# Reading the interface of a minibinder, swap by swap

A tryptophan on a surface loop was the landmark of this site, with a largely nonpolar stretch of helices beside it. It belonged to the target, a transglycosylase SLT domain-containing protein from Bacillales, which a 64-residue minibinder met with two helices and their neighbouring loops.

Target sequence: MGVPANWTAGLTELVGRESSWNPSAKNPNSTAHGYAQFLNATRSSYEKKTGLNYSNPVHQLVMMAQYVKDRYGTPEKALAFWDKNKWY

Starting binder: SPPFSWDNGASQAKARPAFLALMNKHHAIANAEGKGTLTFSQLLEVRENVVRDFMEWVERERAQ

Computed backbone of the complex, before any changes:
């Protein structure tokens, strides 16, 4: 479950793209909200996987990092996908 | 200048370096203590410190 400590720049960028650094960001057209903009299904999956609570913005950042590691391997790969598709 | 707003591009432009600086600051402190790889518990603490300090920064920006 560990995340490399050197991911600060890449994660900061992804948080900005998803939420503009607003922990209360909501997408009015979906269930996406918070720093990571997780949909309900992703939220439930990562709450189960990590034991954390997505309502907590601190936990959102940790869960976002885990999602990036699992799905893309690195924040740089997640950002490349986002730049192409405007989501991750 | 207009007050801080999440929808304001100038506010977002200020938020980016503030958030990044706090991420770098608290990760650097934890790395000096933890030999470069953070445990899950240390990572939670770092993120706690970042969010706390960032939201305090936001409140100062709103109060100006």
């Amino acid at each position: 479950m560990g995340v490399p400590a050197n991911w600060t720049a890449g994660l900061t960028e992804l948080v900005g793209r998803e939420s503009s650094w607003n922990p209360s960001a909501k997408n009015p057209n979906s269930t996406a909200h918070g720093y990571a903009q997780f949909l309900n299904a992703t939220r439930s999956s990562y709450e189960k996987k990590t034991g954390l609570n997505y309502s907590n913005p601190v936990h959102q950042l940790v869960m976002m990092a885990q999602y990036v590691k699992d799905r893309y391997g690195t924040p740089e790969k997640a950002l490349a996908f986002w730049d192409k598709n405007k989501w991750y | 200048s207009p007050p801080f707003s999440w929808d304001n591009g100038a506010s977002q432009a200020k938020a980016r370096p503030a958030f990044l600086a706090l991420m770098n600051k608290h990760h650097a402190i934890a790395n000096a203590e933890g030999k470069g790889t953070l445990t899950f518990s240390q990572l939670l603490e770092v993120r706690e410190n970042v969010v706390r300090d960032f939201m305090e920064w936001v409140e100062r920006e709103r109060a100006q």

All structures and binding outcomes here were computed, and none was tested by experiment.

## 1. Phe19Met

The Phe19Met mutant was predicted to bind the target worse than the starting design. From the binder's first helix, Phe19 had reached target Thr12, Trp21, Tyr35 and Leu61. Methionine kept only the first two, although binder Ala15 now touched target Trp21. The slimmer side chain probably filled this space less well than the ring, and Phe19 stayed.

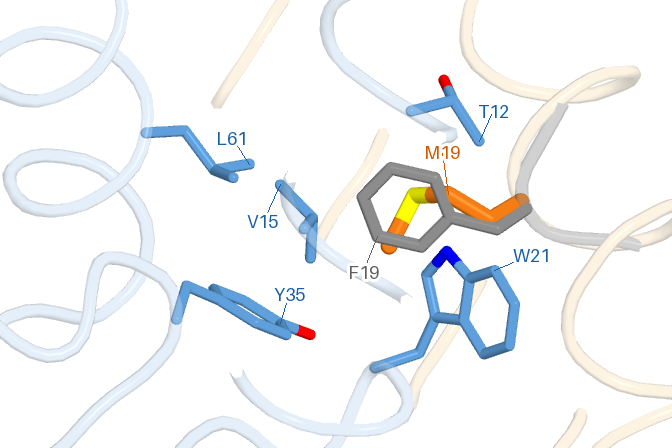
Phe19Met is shown with the old side chain in gray, the new one in orange, and target Thr12, Val15, Trp21, Tyr35 and Leu61 in blue. Dashes in these pictures mark polar contacts in a single prediction; the text counts only contacts that most of the models share.

## 2. Phe54Ile

With Phe54Ile, predicted binding deteriorated sharply. Phe54, in the binder's second helix, had rested against target Trp21. The mutant could not be placed reliably on the target, so its contacts were unknown, but a short, branched side chain may have been a poor substitute for one ring meeting another. The swap was dropped.

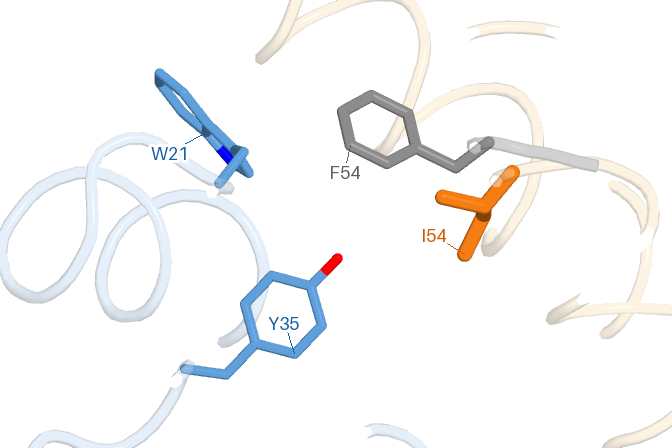
Phe54Ile is laid onto the earlier design's pose beside target Trp21 and Tyr35.

## 3. Trp6Phe

Once Trp6Phe was built in, the binder was expected to be a tighter partner. Both rings at this binder loop position lay against target Trp21, Asn22 and Pro23, so the contacts alone did not explain the gain. Perhaps the smaller, wholly nonpolar ring sat more comfortably on the target's loop. This mutant became the best design so far.

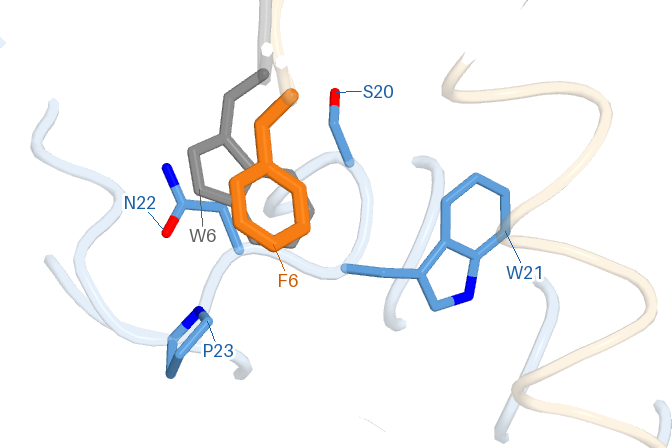
Trp6Phe is shown with target Ser20, Trp21, Asn22 and Pro23.

## 4. Gly36Asn

The call for Gly36Asn was that predicted binding stayed flat. This binder loop residue formed a backbone-to-backbone hydrogen bond with target Ala5 before and after the swap. Such a bond needs no particular side chain, which probably explained the tolerance. Gly36 was retained.

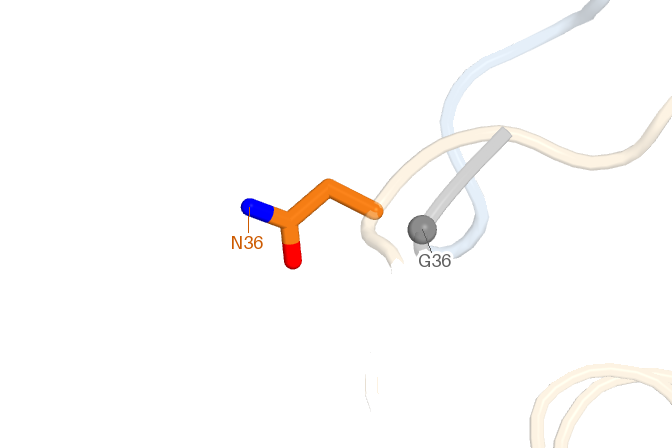
Gly36Asn is shown with no target residue near enough to be drawn.

## 5. Phe19Gln

The Phe19Gln mutant was modelled as binding far worse than the best design so far. No trustworthy bound arrangement emerged to compare with phenylalanine's seat among target Thr12, Trp21, Tyr35 and Leu61. A polar amide is costly to bury without hydrogen-bond partners, and it plausibly suited this mostly nonpolar patch badly. Phe19 remained.

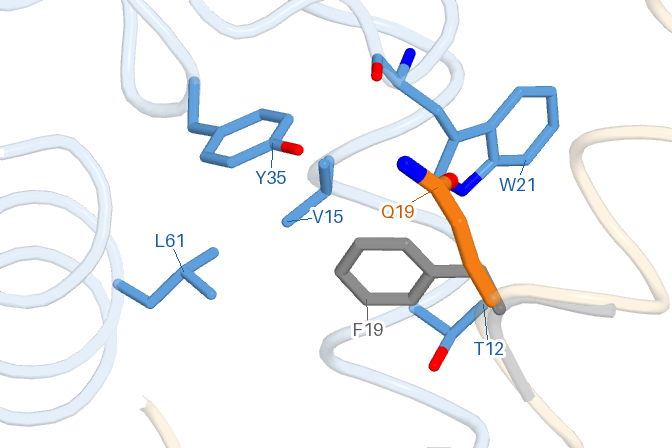
Phe19Gln is laid onto the earlier design's pose among target Thr12, Val15, Trp21, Tyr35 and Leu61.

## 6. Arg47Ala

With Arg47Ala, computed binding improved. Arginine in the binder's second helix had lain against target Leu61 and Val62, whereas alanine touched target Val58 and Leu61. Binder Met23 also gained contact with target Leu11, and binder Val51 with target Leu61. Removing a bulky, charged group may have let these neighbours settle onto the nonpolar surface. The swap was carried forward alongside Phe6.

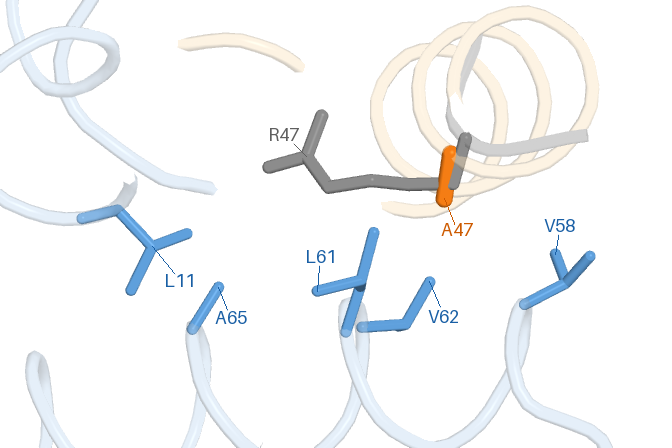
Arg47Ala is shown with target Leu11, Val58, Leu61, Val62 and Ala65.

## 7. Phe40His

Given Phe40His, the binder was predicted to be an essentially unchanged partner. Phe40, in its second helix, had touched target Met1, Leu52 and Val62, while histidine reached only Met1. The lost contacts apparently counted for little here, a reminder that touching does not always mean contributing. Phe40 was kept.

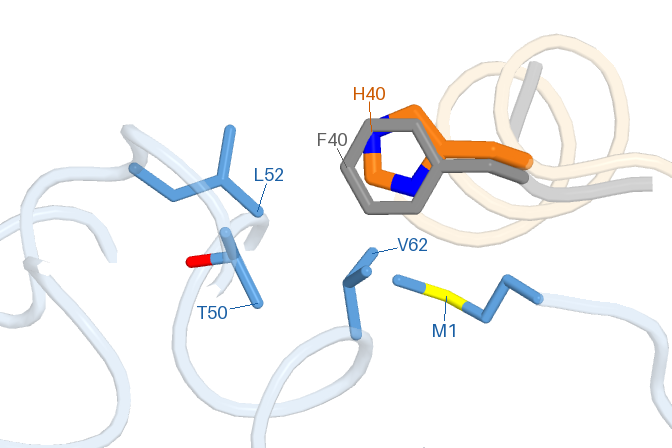
Phe40His is shown with target Met1, Thr50, Leu52 and Val62.

## 8. Met23His and Ala47Lys

For Met23His with Ala47Lys, the computed verdict was little change in binding. In the binder's first helix, His23 kept contact with target Thr8, lost Leu11 and hydrogen-bonded to Thr12. Binder Lys47 met target Leu61 and Val62 instead of Val58 and Leu61. Binder His27 also lost target Ala5, and binder Val51 lost target Leu61. Gains and losses may have cancelled, but neither swap was tested alone, and neither was kept.

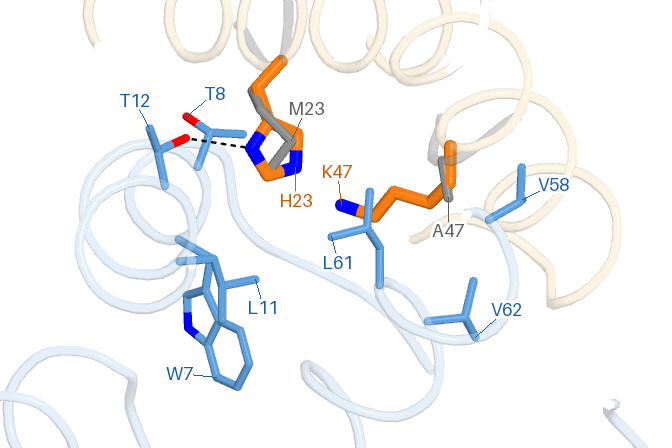
Met23His and Ala47Lys are shown with target residues including Thr8, Leu11, Thr12, Val58, Leu61 and Val62.

## 9. Gln12Tyr

The Gln12Tyr mutant was expected to bind worse. Gln12, in the binder's first helix, had hydrogen-bonded to target Ser20. Tyrosine lay against target Ser20 and Trp21 without that bond, and binder Phe6 picked up contact with the same serine. The extra packing seemingly failed to repay the lost polar interaction, so Gln12 stayed.

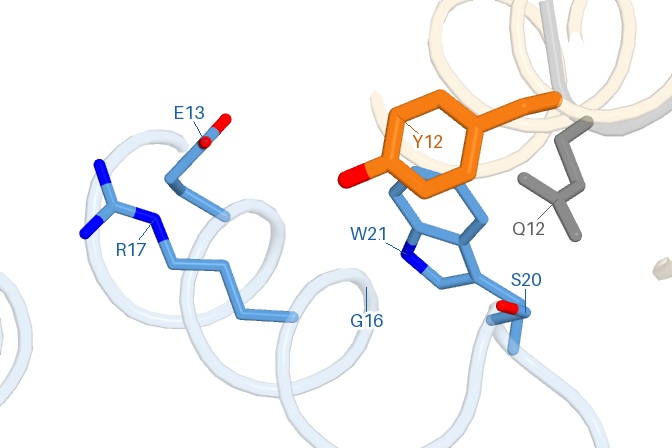
Gln12Tyr is shown with target Glu13, Gly16, Arg17, Ser20 and Trp21.

## 10. Thr37Val

With Thr37Val, modelled binding held steady. Both of these similarly shaped residues touched target Gly2 from a binder loop, suggesting that the threonine hydroxyl mattered little. Binder His27 lost its contact with target Ala5 at no evident cost. The swap was not adopted.

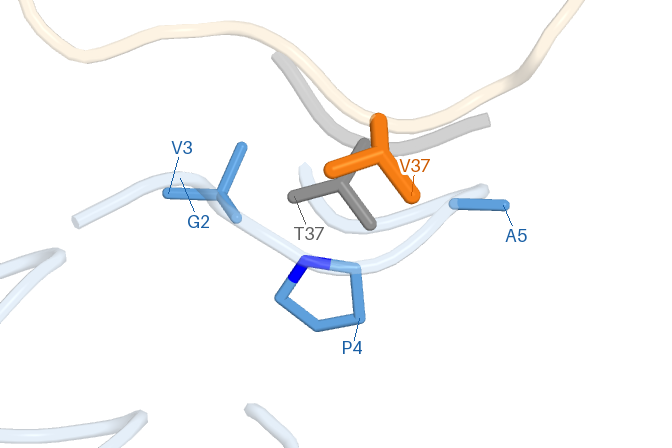
Thr37Val is shown with target Gly2, Val3, Pro4 and Ala5.

## 11. Phe19Thr and Phe40Leu

Carrying Phe19Thr and Phe40Leu, the binder was predicted to be a much looser partner. Its Thr19 still met target Thr12 and Trp21 but missed Tyr35 and Leu61. Binder Leu40 lost target Met1 and Leu52 and only grazed Val62, while binder Leu44 picked up target Leu52. The earlier mutants made position 19 a likely contributor, though the two effects could not be separated. Both swaps were discarded.

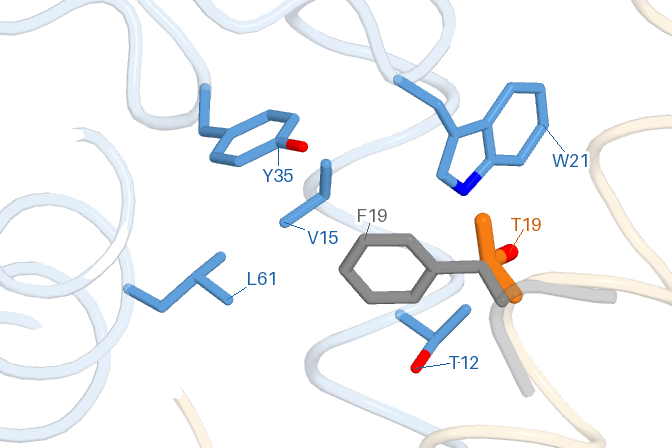
Phe19Thr is shown with target Thr12, Val15, Trp21, Tyr35 and Leu61.

## 12. Phe19Leu and Leu38Phe

The call for Phe19Leu with Leu38Phe was a steep fall in predicted binding. Binder Leu19, although nonpolar, also fell short of target Tyr35 and Leu61. In the binder's loop, Phe38 lost the backbone hydrogen bond that leucine had made to target Val3, merely brushing that residue and target Met1.

Elsewhere, binder Gln12 traded its bond to target Ser20 for contact with Trp21, binder Phe54 left that tryptophan, and binder Ala47 left target Leu61. Either swap could have caused this wider disturbance, and neither was retained.

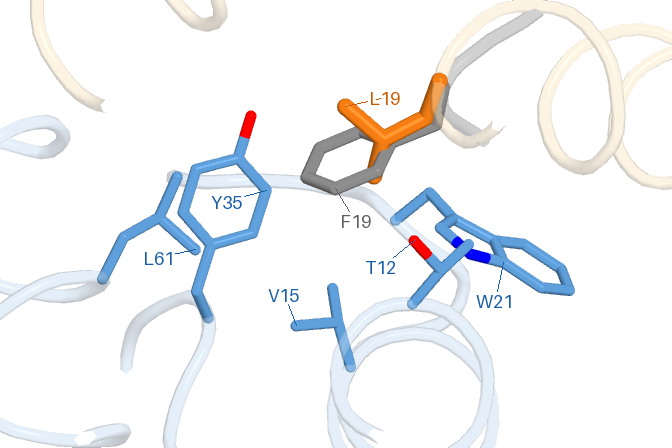
Phe19Leu is shown with target Thr12, Val15, Trp21, Tyr35 and Leu61.

## 13. Asn31Asp

The Asn31Asp mutant was computed to bind the target better. Asparagine in this binder loop had only skimmed target Ala5, aspartate made no lasting contact, and binder Thr37 lost touch with target Gly2. The contacts did not account for the improvement. Asp31 joined Phe6 and Ala47 in the best design so far.

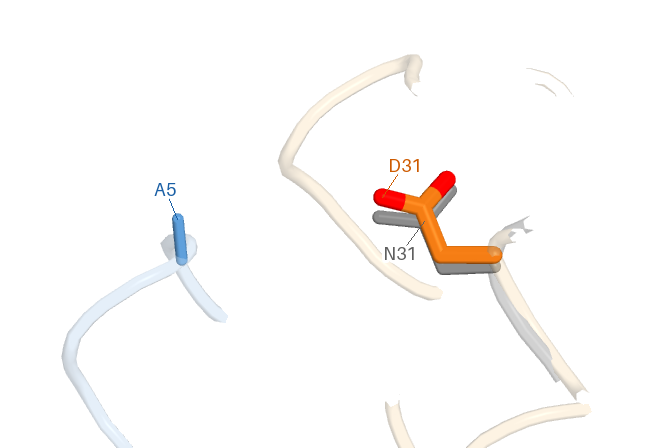
Asn31Asp is shown near target Ala5.

## 14. Phe6Tyr

With Phe6Tyr, predicted binding weakened. Binder Phe6 had rested on target Trp21 and Asn22; tyrosine instead hydrogen-bonded to the backbone of target Ser20 and Trp21, and binder Gln12 gained contact with that tryptophan. Since phenylalanine had now outranked both tryptophan and tyrosine, this spot appeared to prefer a plain ring with no polar group. Phe6 stayed.

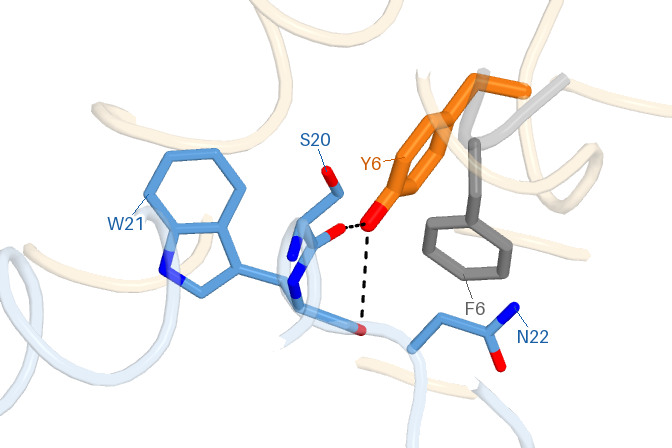
Phe6Tyr is shown beside target Ser20, Trp21 and Asn22, with the old binder laid onto the new pose.

## 15. His27Ala and Ala47Met

With His27Ala and Ala47Met installed, the binder was expected to be a tighter partner. His27, in its first helix, had touched target Ala5 and Thr8 and hydrogen-bonded to target Trp7; alanine lost the bond and scarcely reached the other two. Binder Met47 lay against target Leu61 and Val62, where alanine in the preceding design had met Val58.

Binder Asp31 and Leu38 gained contact with target Ala5, as did binder Phe6 with target Pro23, while packing lapsed between binder Leu38 and target Val3 and between binder Val51 and target Leu61. Flexible, uncharged methionine plausibly suited the nonpolar helix, but the credit belonged to the pair. Both swaps were carried forward.

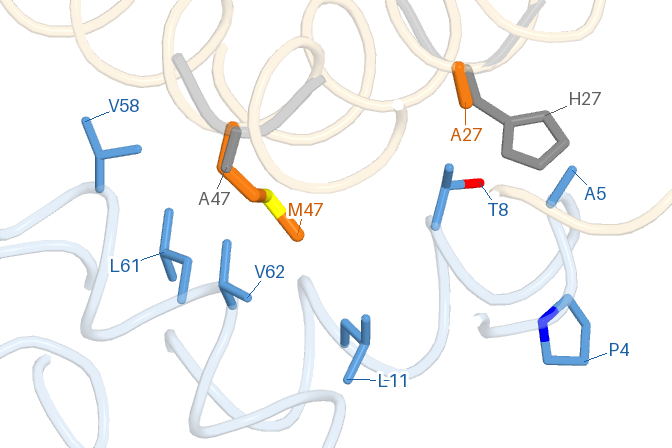
His27Ala and Ala47Met are shown with target Pro4, Ala5, Thr8, Leu11, Val58, Leu61 and Val62.

## 16. Met47Leu

For Met47Leu, the verdict was a large drop in modelled binding. Leucine kept target Leu61 and Val62 and added Leu11. Binder Thr37 newly reached target Val3, and binder Phe40 reached target Trp7 and Ala65. However, the hydrogen bonds from binder Gln12 and Asn24 to target Ser20 and Thr8 disappeared, along with binder Met23's contact with target Leu11. The branched side chain may have nudged the binder out of register, spoiling the first helix's fit. Met47 remained.

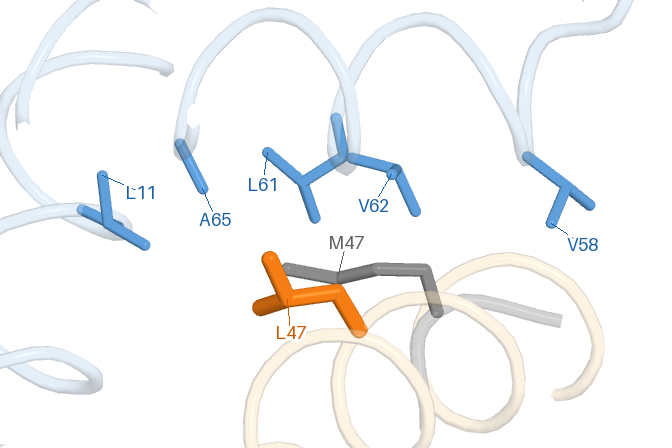
Met47Leu is shown with target Leu11, Val58, Leu61, Val62 and Ala65.

## 17. Arg16His

The Arg16His mutant was predicted to bind far worse. Arg16, in the binder's first helix, had formed a salt bridge with target Glu13 while leaning on target Trp21. Histidine kept only the tryptophan contact, and binder Met23 lost target Leu11. Being shorter and mostly neutral, histidine probably could not replace the charge pairing. Arg16 was kept.

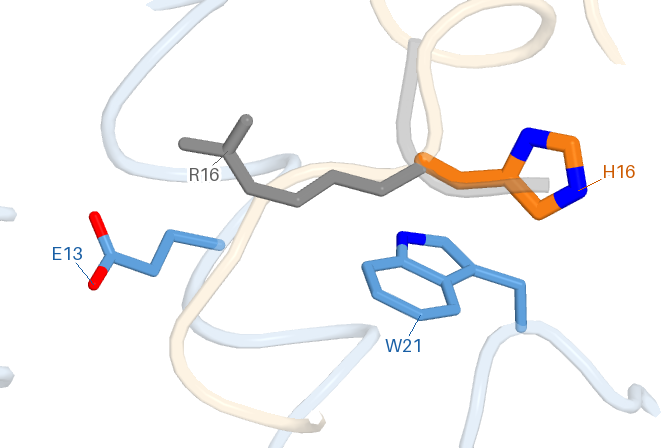
Arg16His is shown with target Glu13 and Trp21.

## The final design and what this target wanted

The best design overall was mutant 15, which differed from the start by Trp6Phe, His27Ala, Asn31Asp and Arg47Met. Its interface was confidently modelled, and its predicted binding was far better than that of the starting design.

Final binder: SPPFSFDNGASQAKARPAFLALMNKHAAIADAEGKGTLTFSQLLEVMENVVRDFMEWVERERAQ

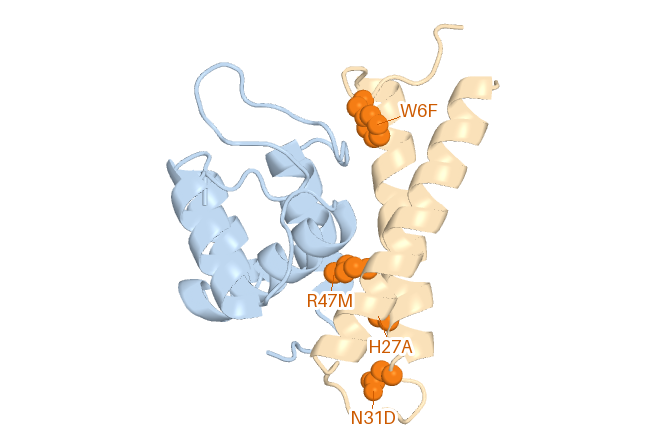
The whole final complex is shown with the target in pale blue, the binder in pale orange, and side chains that differ from the start as orange spheres.

The predictions favored a binder that surrounded target Trp21 with phenylalanines at positions 6, 19 and 54, with Phe19 also reaching target Tyr35 and Leu61. Beside these rings, they favored binder Arg16 paired with target Glu13 and binder Gln12 hydrogen-bonded to target Ser20. Facing target Leu61 and Val62, binder position 47 did better with alanine than arginine, and better again with methionine when Ala27 came with it. Binder Asp31 was preferred for no clear structural reason, while positions 36, 37 and 40 tolerated the single swaps tried.

The predictions argued against giving up the binder's rings at 19 or 54, losing its salt bridge at 16, placing tyrosine at 6 or 12, or using leucine at 47. New contacts were no guarantee of better predicted binding, especially when established hydrogen bonds were lost in exchange.